Researcher: How does an antibody grip a surface that mixes greasy side chains with charges and polar loop backbone? It must bury the first without leaving the others unpaired. That is the problem an Fv faces on the flagellar protein FliL from Gammaproteobacteria.

The target sequence is: MTHMVLLISALMVASAQAEEGAAPSNDVVYVELKPSFVTNYQSRKMGYLKADVTLKVKGGQTAEAVDRHKPAIRHHLVMLFSSQSAEALSSMEGKEMLKETALSEVVAALQEEGEPADVEDILFTSFIVD

The starting design is: VH: QVQLVQSGAEVKKPGASVKVSCKASGYTEGGFYYNWVRQATGQGLEWMGWMLLYDGNTGYAQKFQGRVTMTRNTSISTAYMELSSLRSEDTAVYYCARYWVEEEDGEIIPKEVWGQGTTVTVSS VL: QSVLTQPPSVSAAPGQKVTISCSGSSSIDDDFDIYWYQQLPGTAPKLLIYSNNKRQSGIPDRFSGSKSGTSATLGITGLQTGDEADYYCGTYLEDGTIYEVFGGGTKLTVL

Computed backbone of the complex, before any changes:
């Protein structure tokens, strides 16, 4: 009898803890968008780029939302990367503008899905243009 | 695995318009440009323009400026080319083609797939 | 005058080799990459060679490409009757926007 009552209470507490498992947090979470992005871009020579992207997000709820919607996020980023000119990709200013636009695209993609979108930064941990 | 299926043959009178569709299936991830290319009987390939799937931005060959419009409907994976003010010299097979790149065995390679072509005949 | 010039036709016997030239006009003085396409009778073109000399996946190594100065060459060895097709060179150029040009095409006859 005592064990069944404790099990019921533990299940209720465990259920409450599971529902509260992602306690509100401002902790930074880094979410890798693997595999690498490989796409063409606008080039006289039909070039390609390969990028490794990591999102710096605030809170586990946003990190979970990124994982849940990874295909949509990747779709938006691939399309953005493919729209770049060789001129934009050859300059530091063009690459910085691309990062800012990419961040906006990720936030918009999460918002379009009705998700938390507390994405602080986007990191190009590798970026090869050929 | 990626296939482009174009709309059926068209017979048009001079001065009319034609809109050719190009439906894609079997997509993989990648950035996409659509090219439209035409070929008159016994003649070479003639580039008409490209369309970027991302934003619908286009670049048209000067010969077709003002007569061609390339669009897309991403919800049904379909690209379109519309050519207006048709003349007899517009009689041709019209192709859509899609470009992207993939990583295969550690190498980055371009991919290109073409639709089967749409015959447009302009006769009085 | 065409931006890319190809001979209208070439021919050779089965088992032989053939080359198809593609000459850029003097208006092409920048770096440019040549692509080669095969168009079998009644079919859409297929990409054979990209970036001057790189074979597309699934293309046998008897197809080769090269470029020297303003001239490019498609080489085909060990000719087969199934190689009878039209061959086009092409390139992407920029003038405010990216555009593509094709050579006039070369009909290969395998006799």

Modeller: All structures and outcomes here are computed predictions, not measurements. Numbering is sequential along each chain. HC and LC mark the antibody's heavy and light chains; unprefixed residues are FliL's. Each step starts from the best design so far, the parent sequence.

Researcher: HC Glu29 forms a salt bridge with Arg74, and HC Tyr33 touches Asn40. With HC E29F/Y33F, which way would binding move?

Modeller: Downward, most likely. No reliable pose emerges. Losing the charge pair may matter, but the two mutations cannot be separated.

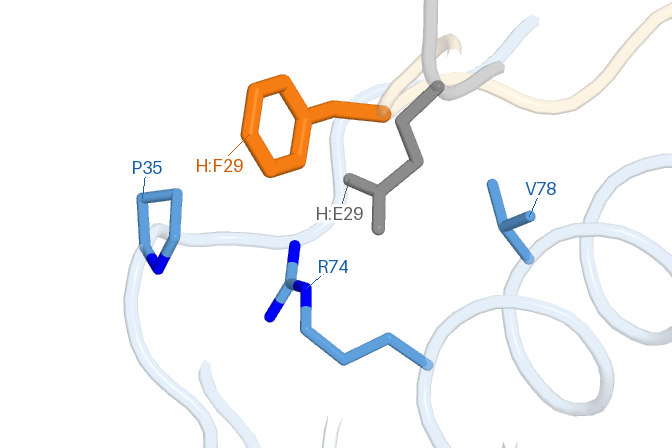
HC E29F near Pro35, Arg74 and Val78, with the old side chain gray, the new one orange and target residues blue. Here and below, any dashes link polar atoms that lie close in one sampled model; the discussion ignores those that don't recur across predictions.

Researcher: HC Pro110 rests on Met46, and LC Tyr92 on Arg44. Tell me whether HC P110F/LC Y92K affects binding.

Modeller: It seems to: predicted binding improves, and both join the parent sequence. Each keeps its partner. Phenylalanine may cover the methionine better, or flexible lysine may fit more easily along the arginine.

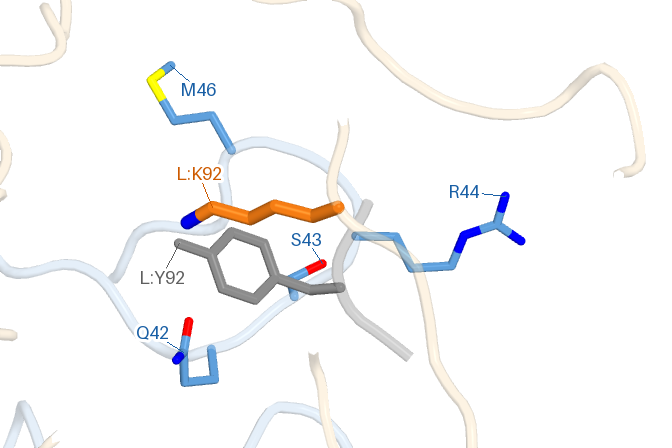
LC Y92K beside Gln42, Ser43, Arg44 and Met46.

Researcher: HC Tyr33 now touches Gln42 and hydrogen-bonds to the Ser82 backbone. How does HC Y33W alter recognition?

Modeller: Predicted recognition improves, so the mutation stays. Tryptophan preserves both interactions, probably offering a broader surface while still donating a hydrogen bond.

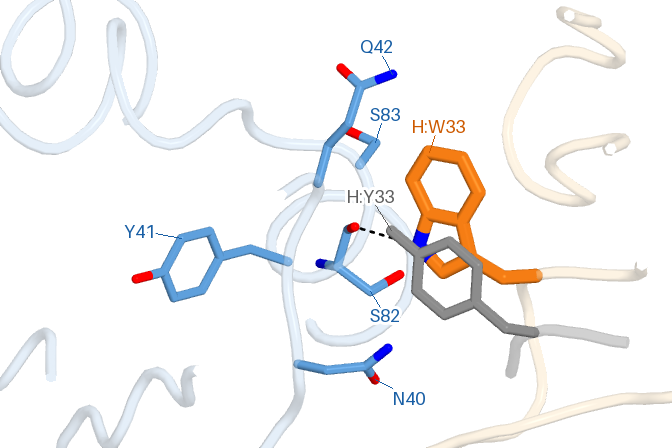
HC Y33W among Asn40, Gln42, Ser82 and Ser83.

Researcher: HC Leu52 lies against Ser83. If the parent sequence acquires HC L52N, where does binding go?

Modeller: Probably nowhere, and leucine stays. Asparagine keeps that contact and bonds to the Ser82 backbone, while hydrogen bonds appear elsewhere at Thr39 and Asn40. HC Leu53 leaves Met79, however, and the new bonds may merely replace those to water.

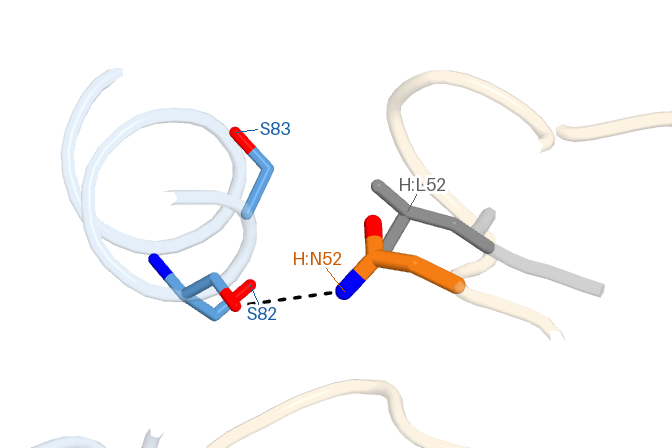
HC L52N beside Ser82 and Ser83.

Researcher: HC Phe32 sits on Val78 and Met79, and HC Ile108 on Tyr48. Does HC F32W/I108F affect binding?

Modeller: Predicted binding weakens sharply. The tryptophan retains only Met79; the new phenylalanine adds Val38 and Lys50, while HC Val101 loses Val38. Either larger side chain could be disturbing a close fit.

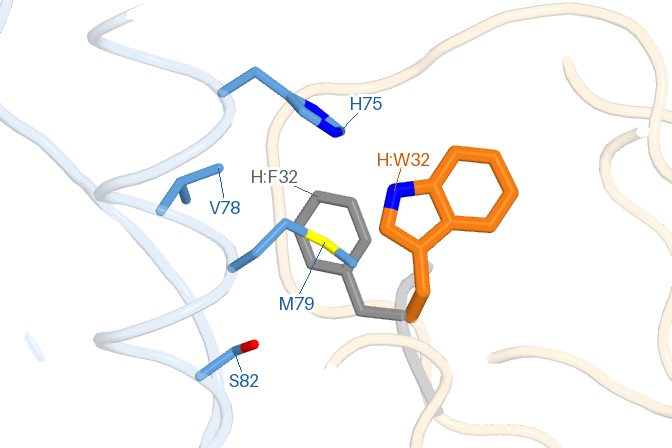
HC F32W near His75, Val78, Met79 and Ser82.

Researcher: HC Val101 nestles against Val38, Thr39 and Asn40. What does HC V101L do to recognition?

Modeller: It worsens in the prediction. Leucine trades Val38 for Tyr48, and HC Trp33 loses its bond to Ser82. The longer side chain seems to fit this strand less well.

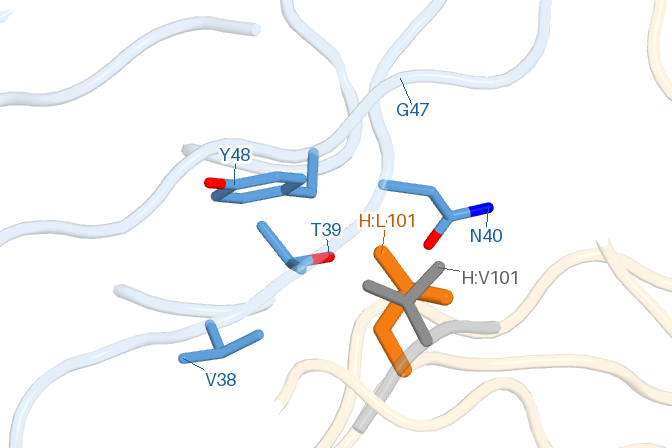
HC V101L beside Val38, Thr39, Asn40 and Tyr48.

Researcher: HC Gly106 makes no lasting contact with FliL. Which direction would binding take with HC G106E?

Modeller: It most likely stays flat, so glycine remains. Glutamate finds no steady partner either, presumably leaving its charge in solvent.

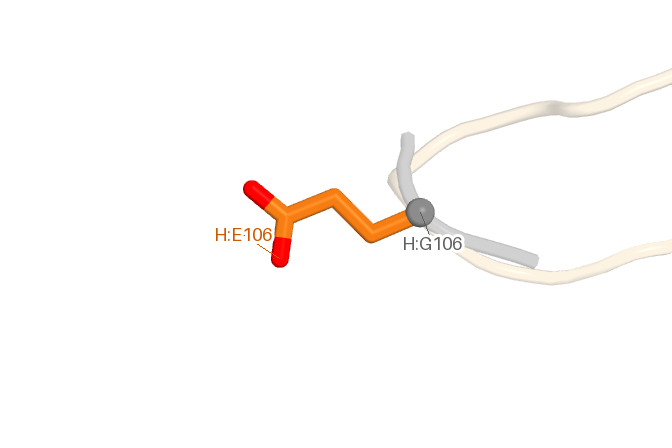
HC G106E, with no target residue close enough to draw.

Researcher: LC Glu94 leans on Arg44. Tell me whether LC E94P matters.

Modeller: It seems to: modelled binding is far weaker. Proline gains a backbone hydrogen bond with Ser43, but the Arg44 contact goes, and HC Phe32 leaves Val78 and Met79. A stiffened loop may shift the whole antibody.

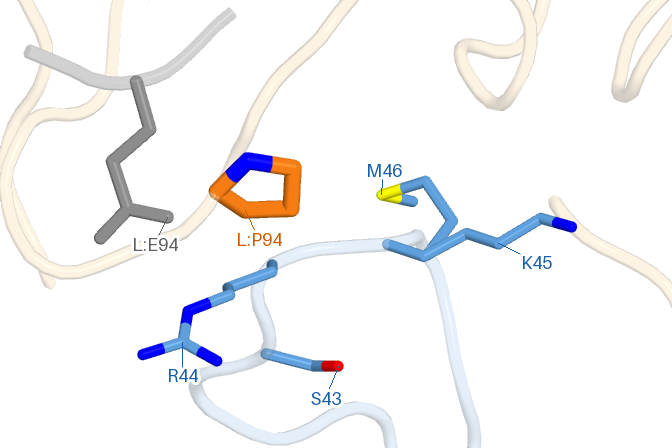
LC E94P near Ser43, Arg44 and Lys45, with the old binder laid onto the new pose.

Researcher: Back to HC Val101, on Val38, Thr39 and Asn40. How does HC V101Q change recognition?

Modeller: It is predicted to worsen. Glutamine keeps Asn40, reaches Tyr48 and bonds to the Gly47 backbone, which apparently cannot repay losing Val38 and Thr39.

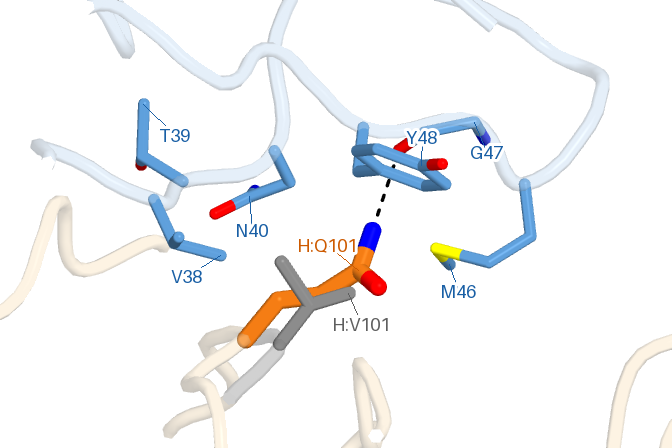
HC V101Q among Val38, Asn40, Gly47 and Tyr48.

Researcher: HC Tyr27 hydrogen-bonds to His75, and HC Phe110 covers Met46. Where would HC Y27W/F110E send binding?

Modeller: Downward, most likely. Tryptophan lies against Pro71 and His75 without that bond, while glutamate gives up Met46 and bonds to Tyr48. HC Phe32 also loses its helix contacts. Reduced hydrophobic burial is a plausible cause, though neither mutation is isolated.

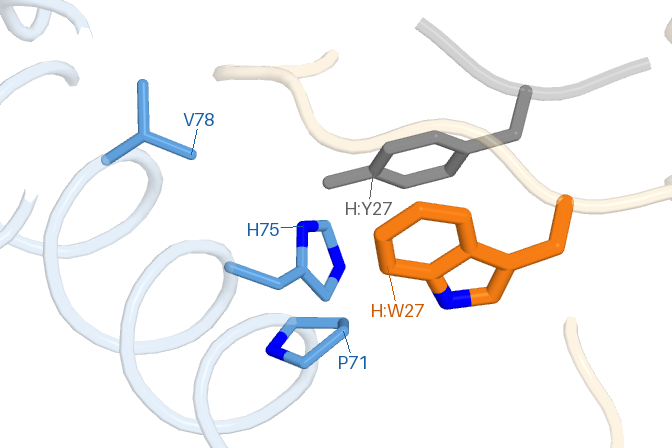
HC Y27W near Pro71, His75 and Val78.

Researcher: HC Leu52 touches Ser83, while LC Gly96 has no regular partner. Does HC L52N/LC G96D affect binding?

Modeller: Not in the prediction, so neither is kept. Asparagine again bonds to the Ser82 backbone, and the aspartate engages nothing consistently, which probably explains why it adds little.

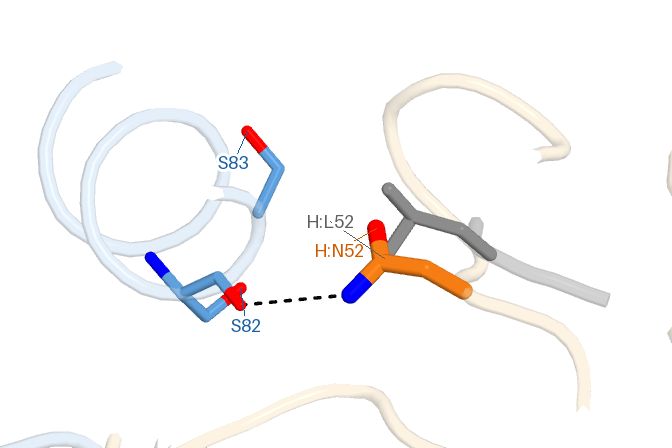
HC L52N next to Ser82 and Ser83.

Researcher: HC Phe32 contacts Val78 and Met79, HC Glu103 touches Val38 and pairs with Lys50, and HC Phe110 meets Met46. How does HC F32M/E103L/F110Y alter recognition?

Modeller: Computed recognition worsens. Methionine exchanges Val78 for Ser82, leucine touches Lys50 without a salt bridge, and tyrosine keeps Met46. The missing charge pair or the lost Val78 contact could be responsible.

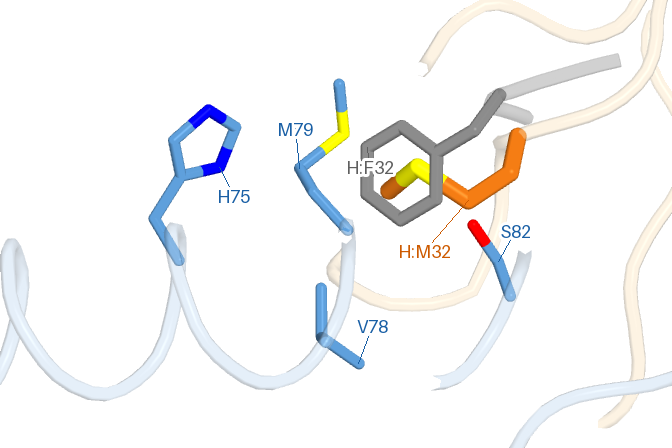
HC F32M near Val78, Met79 and Ser82.

Researcher: Suppose HC V101D replaces the valine against Val38, Thr39 and Asn40. Which way does binding move?

Modeller: Steeply downward, the prediction says. Aspartate touches Asn40 and Tyr48 but, like leucine and glutamine, misses Val38. Partly burying a charge probably adds to the cost.

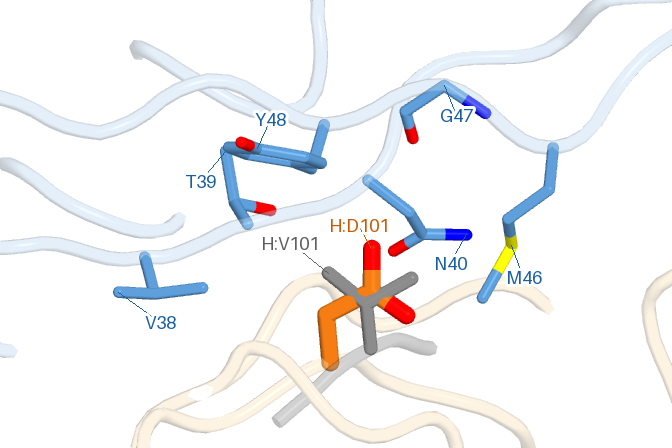
HC V101D among Val38, Thr39, Asn40 and Tyr48.

Researcher: HC Leu52 meets Ser83, HC Asp55 has no stable contact, and HC Trp100 grazes Asn40. Tell me whether HC L52N/D55N/W100L affects binding.

Modeller: It seems to: predicted binding improves, and all three enter the parent sequence. HC Asn52 keeps Ser83, HC Asn55 brushes it, and HC Leu100 skims Asn40. The first HC binding loop gains backbone hydrogen bonds to Thr39, Asn40 and Ser82, suggesting an indirect effect. HC L52N alone is neutral, so at least one companion seems necessary.

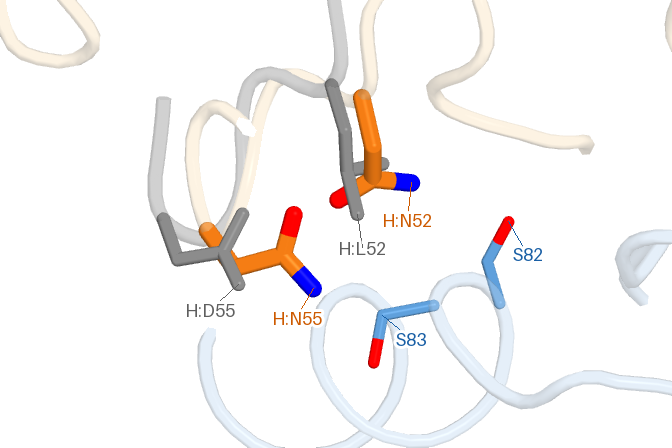
HC L52N/D55N beside Ser82 and Ser83.

Researcher: LC Lys92 lies along Arg44 and makes a backbone hydrogen bond to it. What happens to recognition with LC K92W?

Modeller: It is predicted to worsen greatly. Tryptophan keeps both interactions, but LC Tyr35 and LC Glu94 lose theirs with Arg44. A bulky ring may crowd this spot, consistent with the earlier gain when tyrosine is replaced.

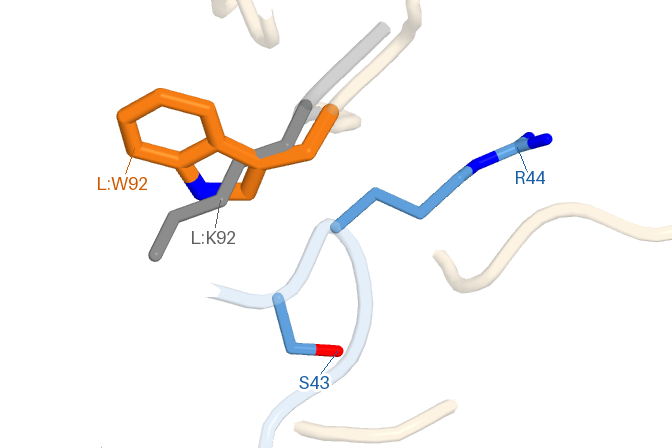
LC K92W beside Ser43 and Arg44.

Researcher: HC Ile108 rests on Tyr48. Where would binding go with HC I108P?

Modeller: Probably nowhere, so isoleucine stays. Proline also touches Tyr48, suggesting that either nonpolar side chain suffices.

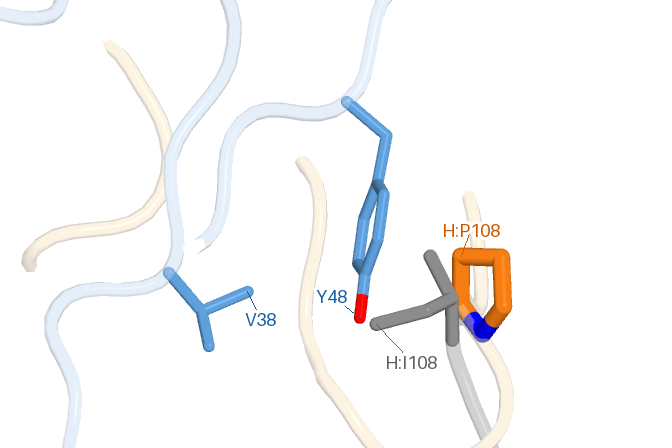
HC I108P near Val38 and Tyr48.

Researcher: Which design is best overall?

Modeller: The one carrying HC Y33W/L52N/D55N/W100L/P110F and LC Y92K, predicted to bind far better than the start.

Its sequence is: VH: QVQLVQSGAEVKKPGASVKVSCKASGYTEGGFWYNWVRQATGQGLEWMGWMNLYNGNTGYAQKFQGRVTMTRNTSISTAYMELSSLRSEDTAVYYCARYLVEEEDGEIIFKEVWGQGTTVTVSS VL: QSVLTQPPSVSAAPGQKVTISCSGSSSIDDDFDIYWYQQLPGTAPKLLIYSNNKRQSGIPDRFSGSKSGTSATLGITGLQTGDEADYYCGTKLEDGTIYEVFGGGTKLTVL

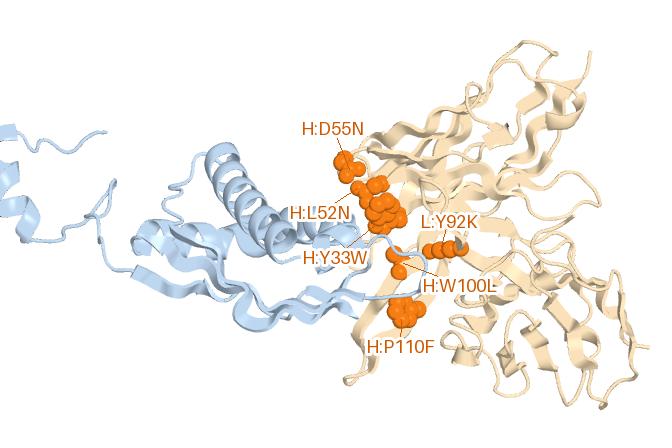
The final complex, with FliL pale blue, the binder pale orange and side chains that differ from the start as orange spheres.

Researcher: So what does FliL want from a binder?

Modeller: Along the helix, the predictions favor aromatics: HC Phe32 on Val78 and Met79, HC Trp33 bonding to Ser82, and HC Tyr54 over Met79 and Leu80. Along the strands and loop, they favor compact HC Val101 against Val38, hydrophobic HC Phe110 on Met46, and slender LC Lys92 beside Arg44. Acidic HC Glu29, HC Glu103 and LC Asp31/Asp33 pair with Arg74, Lys50 and Lys45 respectively, though no step isolates their value.

The predictions discourage longer or polar replacements for HC Val101, tryptophan at LC 92 and proline at LC 94. An extra hydrogen bond is not expected to make up for disturbed hydrophobic packing.